# Reading a nanobody's interface with an integrase, edit by edit

The binder in this study covered a largely helical surface of a Bacillaceae site-specific integrase, where nonpolar side chains lie among polar and charged ones. Structures and binding outcomes were all computed, and none has been tested in the laboratory.

Target sequence: MLLSEALENYQSDKMLEGYSLQTLKAYTVQYNLLVKHFPQEVKLEEIEHRDLKAYLVKDSERLKPASLGYRIHFVKSLFKWANDEGFIKNNPARKPKEPKTSIRI

Starting nanobody (VHH): QVQLQESGGGLVQAGGSLRLSCAASGTIYRNNPMGWYRQAPGKEREFVATILGLSITYYADSVKGRFTISRDNAKNTVYLQMNSLKPEDTAVYYCAVEGDVSEDSDDPEDYWGQGTQVTVSS

Structure prediction before any mutation:
Amino acid sequence: MLLSEALENYQSDKMLEGYSLQTLKAYTVQYNLLVKHFPQEVKLEEIEHRDLKAYLVKDSERLKPASLGYRIHFVKSLFKWANDEGFIKNNPARKPKEPKTSIRI
Amino acid sequence: QVQLQESGGGLVQAGGSLRLSCAASGTIYRNNPMGWYRQAPGKEREFVATILGLSITYYADSVKGRFTISRDNAKNTVYLQMNSLKPEDTAVYYCAVEGDVSEDSDDPEDYWGQGTQVTVSS
């Protein structure tokens, strides 16, 4: 599935989960900003953690903390949805699990 | 810039029907919400209906079951089919595109038409 094609499926599912119109409108803004950042032909499965981090870092100094937080929440919500629906095998918005180390003891 | 042009307003008897159209000019993302608001004299502008994409619709409770919103992205046009009209539906109806993100700016903008008068006589 292309990134540019995901929005209506994502919003349809969120509407069925009871998300408000105001929330879905705000998600459209966040989605269009994400699409603007990536090549039009990018697939959801081609987007990696480092790509999402670069997107979020790009405007981090310009954005108010609440605005950046909202952008982070949307990105996490979109890719969790894509993973839960089976469009992607790994969720790139999830932090890699940190290995446990014994050297600290 | 996005410009919006409403049409299809007029005078109609209670129980009648009207179909409003709103044509958008300029570049918009196909996903941008398009919708209708209305303002009666002495009242604040109120939400009527919106469409997200092609099929996800929301309506104000006062119009559910009587009004239908639809969209033709090939024509950049949104429609409002208004059936079983009541005198309380009398207002200026405004088309809106909300939260547009342009090629040149990451700041969302709202666009509004000039409005079309709908008058429902008893």

Numbering runs sequentially along each chain rather than by an antibody scheme. At the start, the binder's CDR2 loop lay against target E8, Q11, M15, L21 and L24. CDR1 reached target L7, K25, T28 and N32, while CDR3 ran from target K25 past L33 to K36 and R62. Every edit below was made in the binder, on the best design so far.

## 1. S102→P

With S102→P, the binder was predicted to grip about as tightly as the starting design. This CDR3 position hydrogen-bonded to target K36 through its backbone, and proline kept that bond, suggesting that the serine hydroxyl was dispensable. The edit was not carried forward.

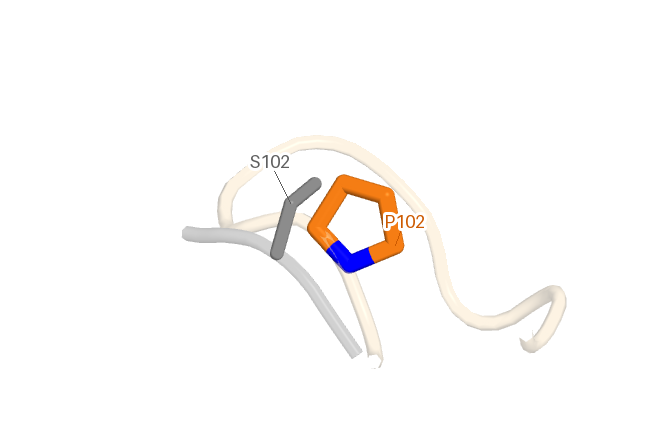
S102→P, with no target residue near enough to draw; close-ups show old side chains in gray, new ones in orange and target residues in blue. In every panel, a dashed line is a polar contact in that particular model; the text counts only contacts that most of the models share.

## 2. Y29→K/D107→Q/P108→S

Y29→K/D107→Q/P108→S was a predicted loss for binding and was set aside. In CDR1, lysine still rested against target N32. In CDR3, serine still met target V29, while glutamine gave up the aspartate's faint contact with target R62. Losing the tyrosine and proline rings may have cost packing or rigidity, but no single edit could be blamed.

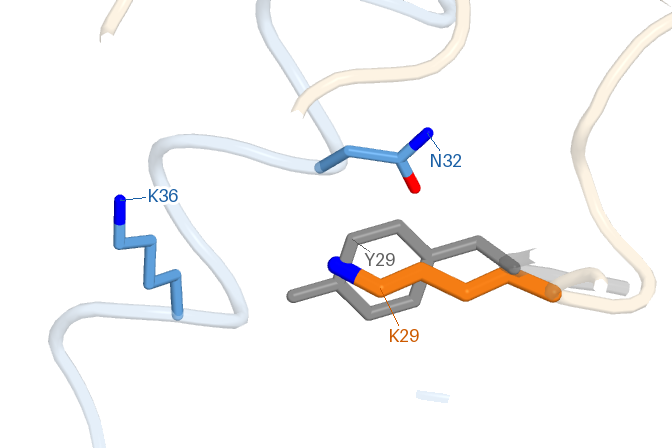
Y29→K beside target N32 and K36.

## 3. P33→Q

The P33→Q variant was expected to bind far less tightly and was dropped. The CDR1 proline had nestled against target K25 and T28; with glutamine, the binder could not be placed reliably. A flexible, polar side chain probably replaced the compact nonpolar ring poorly.

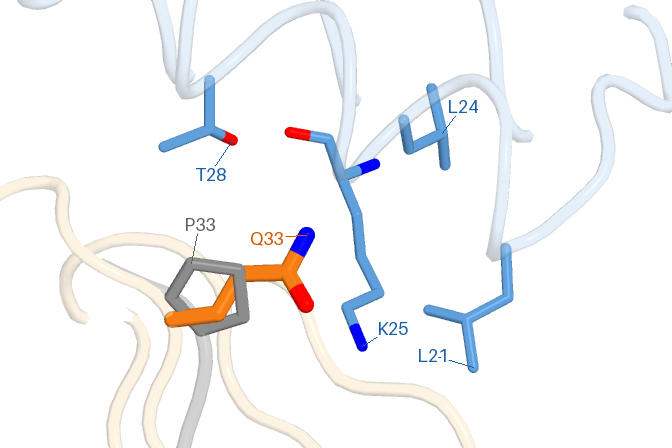
P33→Q among target L21, L24, K25 and T28.

## 4. S102→D

S102→D brought predicted binding down, so serine stayed. The backbone bond to target K36 disappeared, as did the contact between binder P108 and target V29, although binder D106 gained a salt bridge to target R71. Another negative charge may have rearranged the already acidic CDR3.

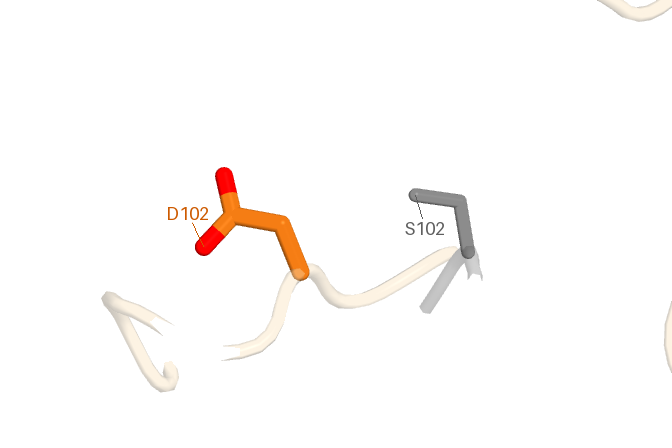
S102→D, with the old binder laid onto the new pose and no target residue near enough to draw.

## 5. S55→N

Once S55→N was made, the modelled grip loosened, and the edit was discarded. This CDR2 serine had hydrogen-bonded to target E8 through both backbone and side chain, whereas asparagine held no lasting contact. CDR3 contacts also shifted, with binder D106 trading target R62 for R71. The short hydroxyl apparently fitted the glutamate better than a longer amide did.

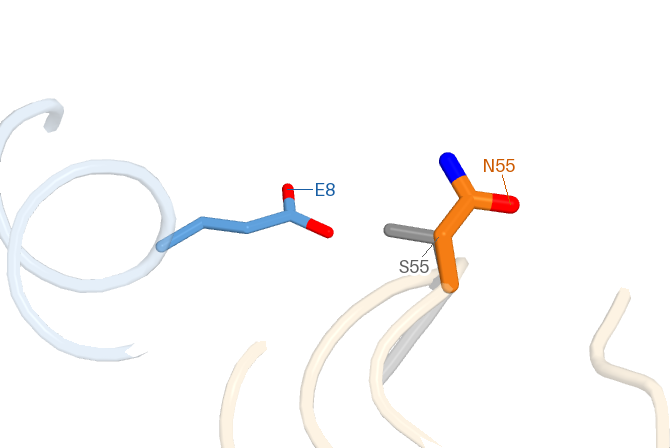
S55→N next to target E8.

## 6. N31→Y

N31→Y counted as a large predicted loss and was rejected. The CDR1 asparagine had sat against target L7, and the tyrosine variant yielded no trustworthy model of the complex. The aromatic ring was plausibly too bulky for the space.

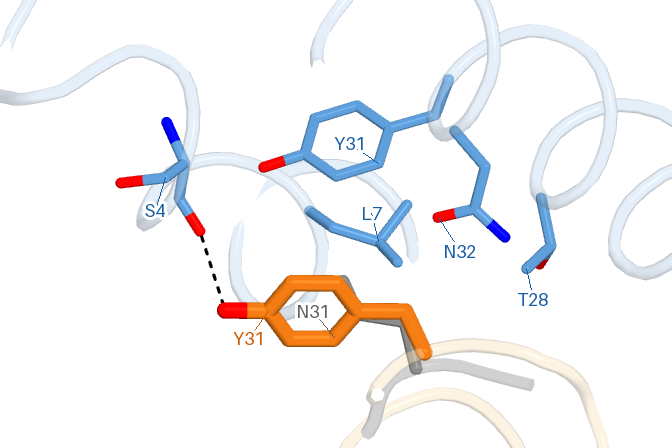
N31→Y amid target S4, L7, T28, Y31 and N32.

## 7. V101→E

The V101→E variant was computed to bind much more weakly, so valine remained. It had pressed against target N32 and L33 from CDR3, while glutamate left the binding mode uncertain. Burying a carboxylate against leucine is costly, which probably outweighed any attraction to nearby target K36.

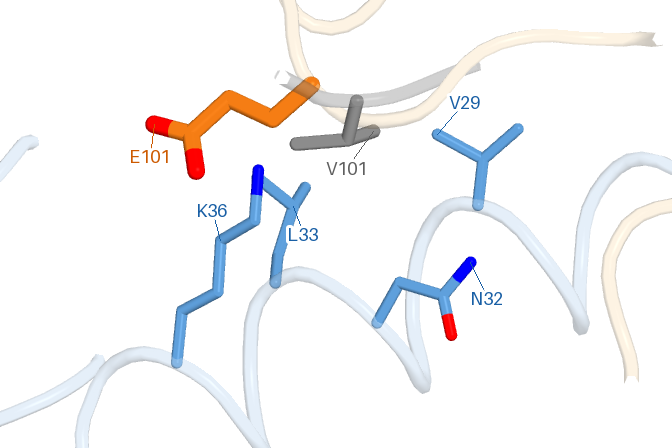
V101→E with target V29, N32, L33 and K36.

## 8. E98→L

E98→L sent predicted binding sharply down and was not kept. The CDR3 glutamate had formed a salt bridge with target K25. Leucine cannot balance that lysine's charge, a likely reason why no dependable arrangement of the complex emerged.

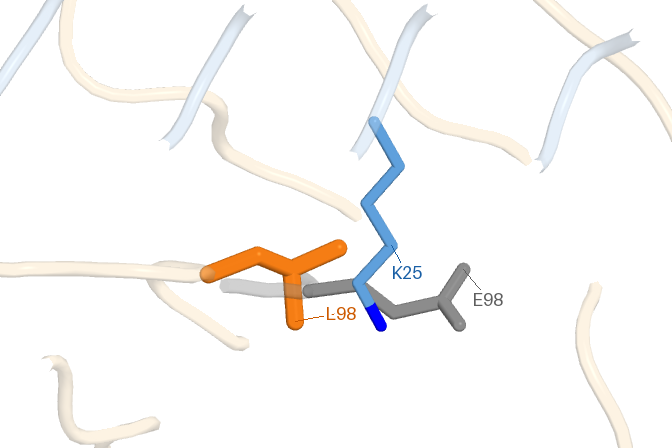
E98→L facing target K25.

## 9. D104→N

After D104→N, the expected grip was about the same. The CDR3 aspartate had only grazed target K36, and asparagine made no persistent contact. Unlike the charge on binder E98, this peripheral one seemed to contribute little. The starting design remained the best so far.

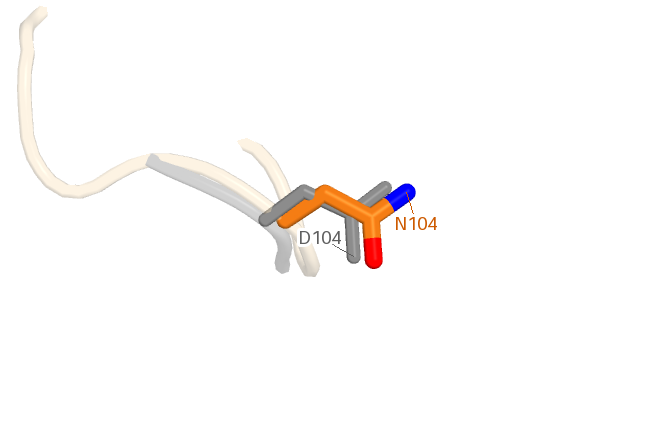
D104→N, with no target residue near enough to draw.

## 10. P33→Y/I56→L/Y58→F

P33→Y/I56→L/Y58→F was a predicted gain and became the best design so far. Where proline had met target K25 and T28, tyrosine lay across target L21, L24 and K25 and hydrogen-bonded to Q11. In CDR2, leucine kept target Q11 and S12 but lost M15. Phenylalanine stayed against target M15, L21 and L24, giving up a hydrogen bond to the backbone of target Y19.

Nearby, binder N31 gained contacts with target Y31 and N32, and binder L52 exchanged target L24 for L7. Fuller coverage of the nonpolar patch may have helped, but the credit belonged to the edits as a group.

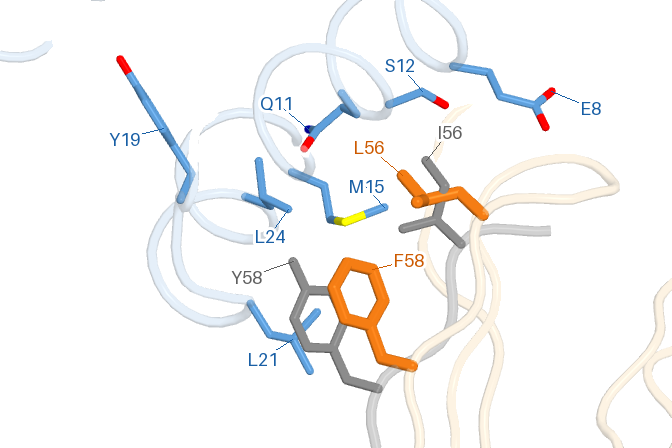
Y58→F and I56→L with target E8, Q11, S12, M15, Y19, L21 and L24.

## 11. F58→D

The F58→D variant was predicted to bind far less tightly than the best design so far and was abandoned. The ring had covered target M15, L21 and L24; with aspartate, no convincing complex was found. A short, charged side chain presumably could not replace the broad nonpolar face that both tyrosine and phenylalanine offered.

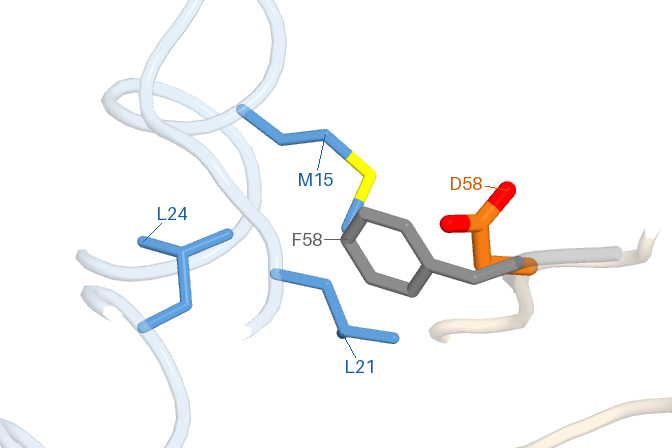
F58→D against target M15, L21 and L24.

## 12. D100→L

D100→L moved predicted binding up, giving a new best design so far. Neither side chain at this CDR3 position touched the target consistently, and binder D106 lost its salt bridge to target R62. The contacts therefore did not explain the gain.

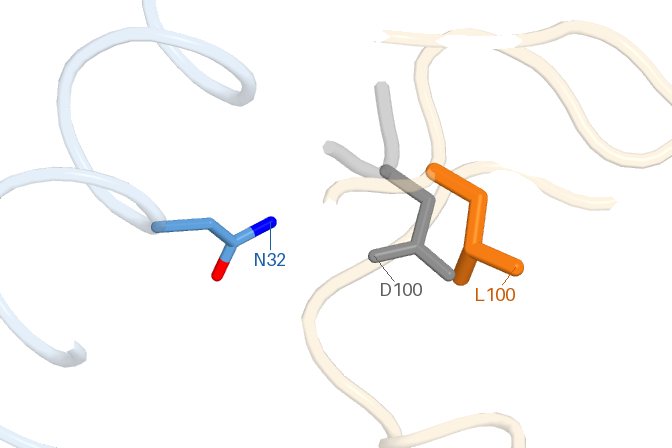
D100→L near target N32.

## 13. L54→I

With L54→I in place, the modelled grip was essentially unchanged, and leucine was retained. Its backbone hydrogen bond to target E8 faded to a glancing contact with isoleucine. This CDR2 bond appeared to matter less than those made by neighbouring binder S55.

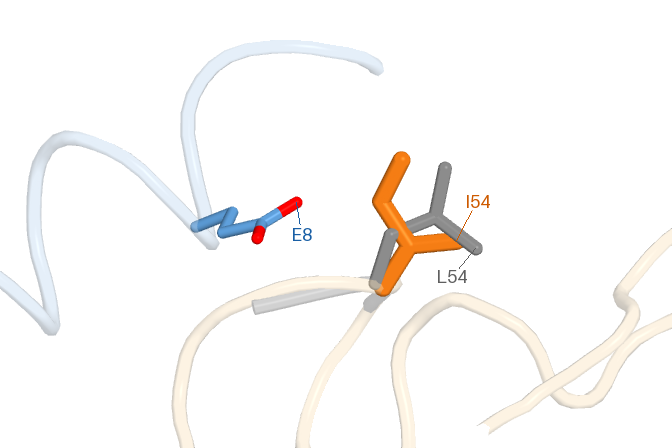
L54→I beside target E8.

## 14. Y33→I

Y33→I amounted to a predicted loss, so tyrosine stayed. Isoleucine touched target K25 and T28, as proline had, but missed L21, L24 and the hydrogen bond to Q11. Binder L52 also slipped from target L7 and Q11 back to L24, and a new salt bridge from binder D107 to target R62 did not compensate. Tyrosine's reach and hydroxyl both plausibly contributed here.

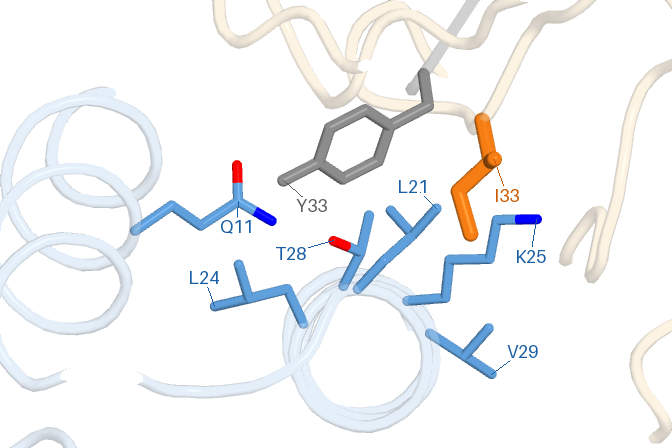
Y33→I among target Q11, L21, L24, K25, T28 and V29.

## 15. S102→G

The S102→G variant was expected to bind about as tightly as the best design so far and was not adopted. Glycine, like proline earlier, preserved the backbone bond to target K36. Of the substitutions tried here, only aspartate had lost that bond, and only aspartate had lowered predicted binding.

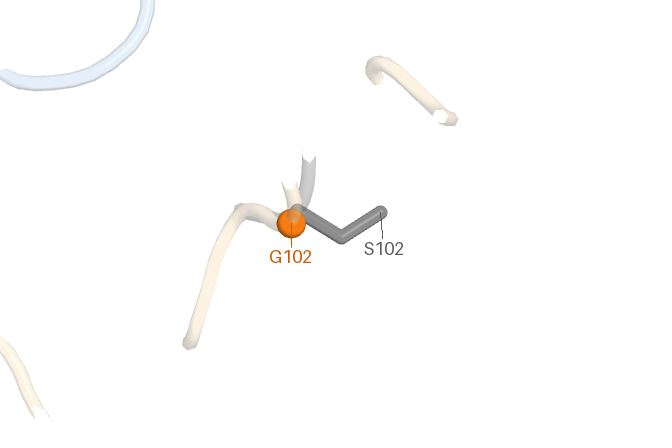
S102→G, with no target residue near enough to draw.

## 16. N31→D

N31→D left predicted binding flat, and asparagine was kept. Aspartate preserved the contacts with target L7 and Y31 and the backbone bond to target N32, though binder L54 lost its bond to target E8. Taken with the tyrosine result, this suggested that size mattered more than charge here.

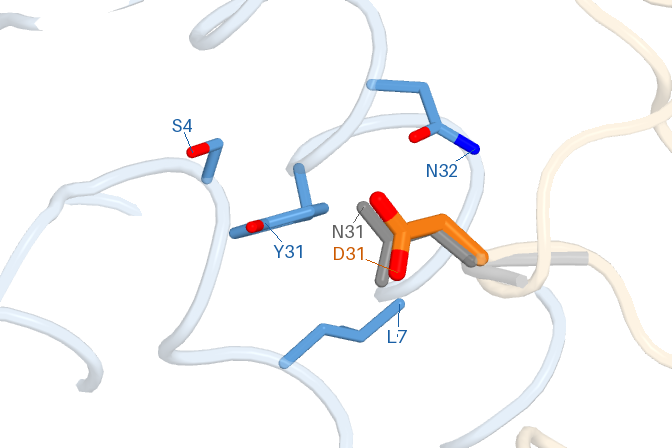
N31→D amid target S4, L7, Y31 and N32.

## 17. N32→A

Once N32→A was made, the binder was predicted to grip more tightly, and the edit was kept. This CDR1 asparagine had originally hydrogen-bonded to the target's own N32, but by now only brushed it and target T28. Alanine retained just the light touch on T28. Meanwhile, the backbone of binder G99 bonded to target N32, and binder D106 regained target R62. Trimming an underused side chain may have let CDR3 settle closer.

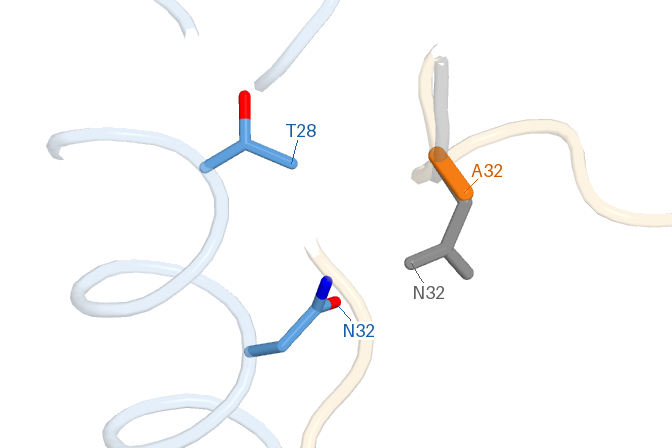
N32→A with target T28 and N32.

## The resulting design

The best design overall carried N32→A/P33→Y/I56→L/Y58→F/D100→L. It was predicted to bind far better than the starting nanobody, with a confidently modelled interface.

Final sequence: QVQLQESGGGLVQAGGSLRLSCAASGTIYRNAYMGWYRQAPGKEREFVATILGLSLTFYADSVKGRFTISRDNAKNTVYLQMNSLKPEDTAVYYCAVEGLVSEDSDDPEDYWGQGTQVTVSS

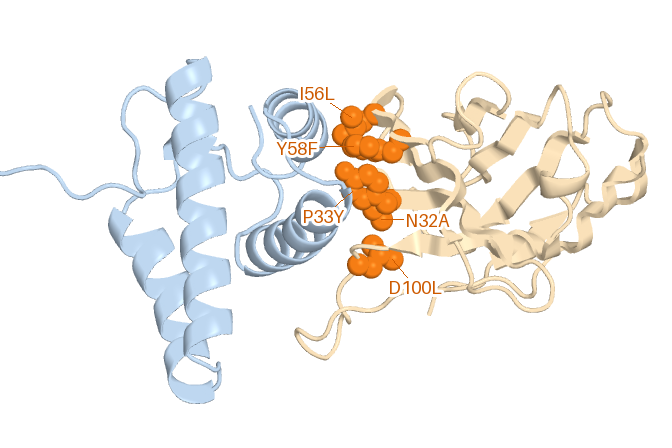
The final complex, with the target in pale blue, the binder in pale orange and the side chains that differ from the start as orange spheres.

## What this target wants from a binder

The predictions favored aromatic cover for the target's M15, L21 and L24 patch: a ring at binder position 58, and a tyrosine at 33 that also reached target Q11. Binder F47, T50, L52 and L56 supplied the surrounding packing. Further along, target V29 and L33 suited a nonpolar side chain such as binder V101.

Among polar contacts, the models favored glutamate at binder 98 for target K25 and serine at 55 for target E8. The CDR3 backbone and binder D106 engaged target K36, although D106 was never edited. Small side chains suited binder positions 31 and 32, and leucine was preferred to aspartate at 100 for reasons the contacts did not reveal.

The predictions argued against acidic residues at binder 58, 101 or 102, glutamine or isoleucine in place of the tyrosine at 33, a bulky ring at 31, and losing the partners of target K25 and E8.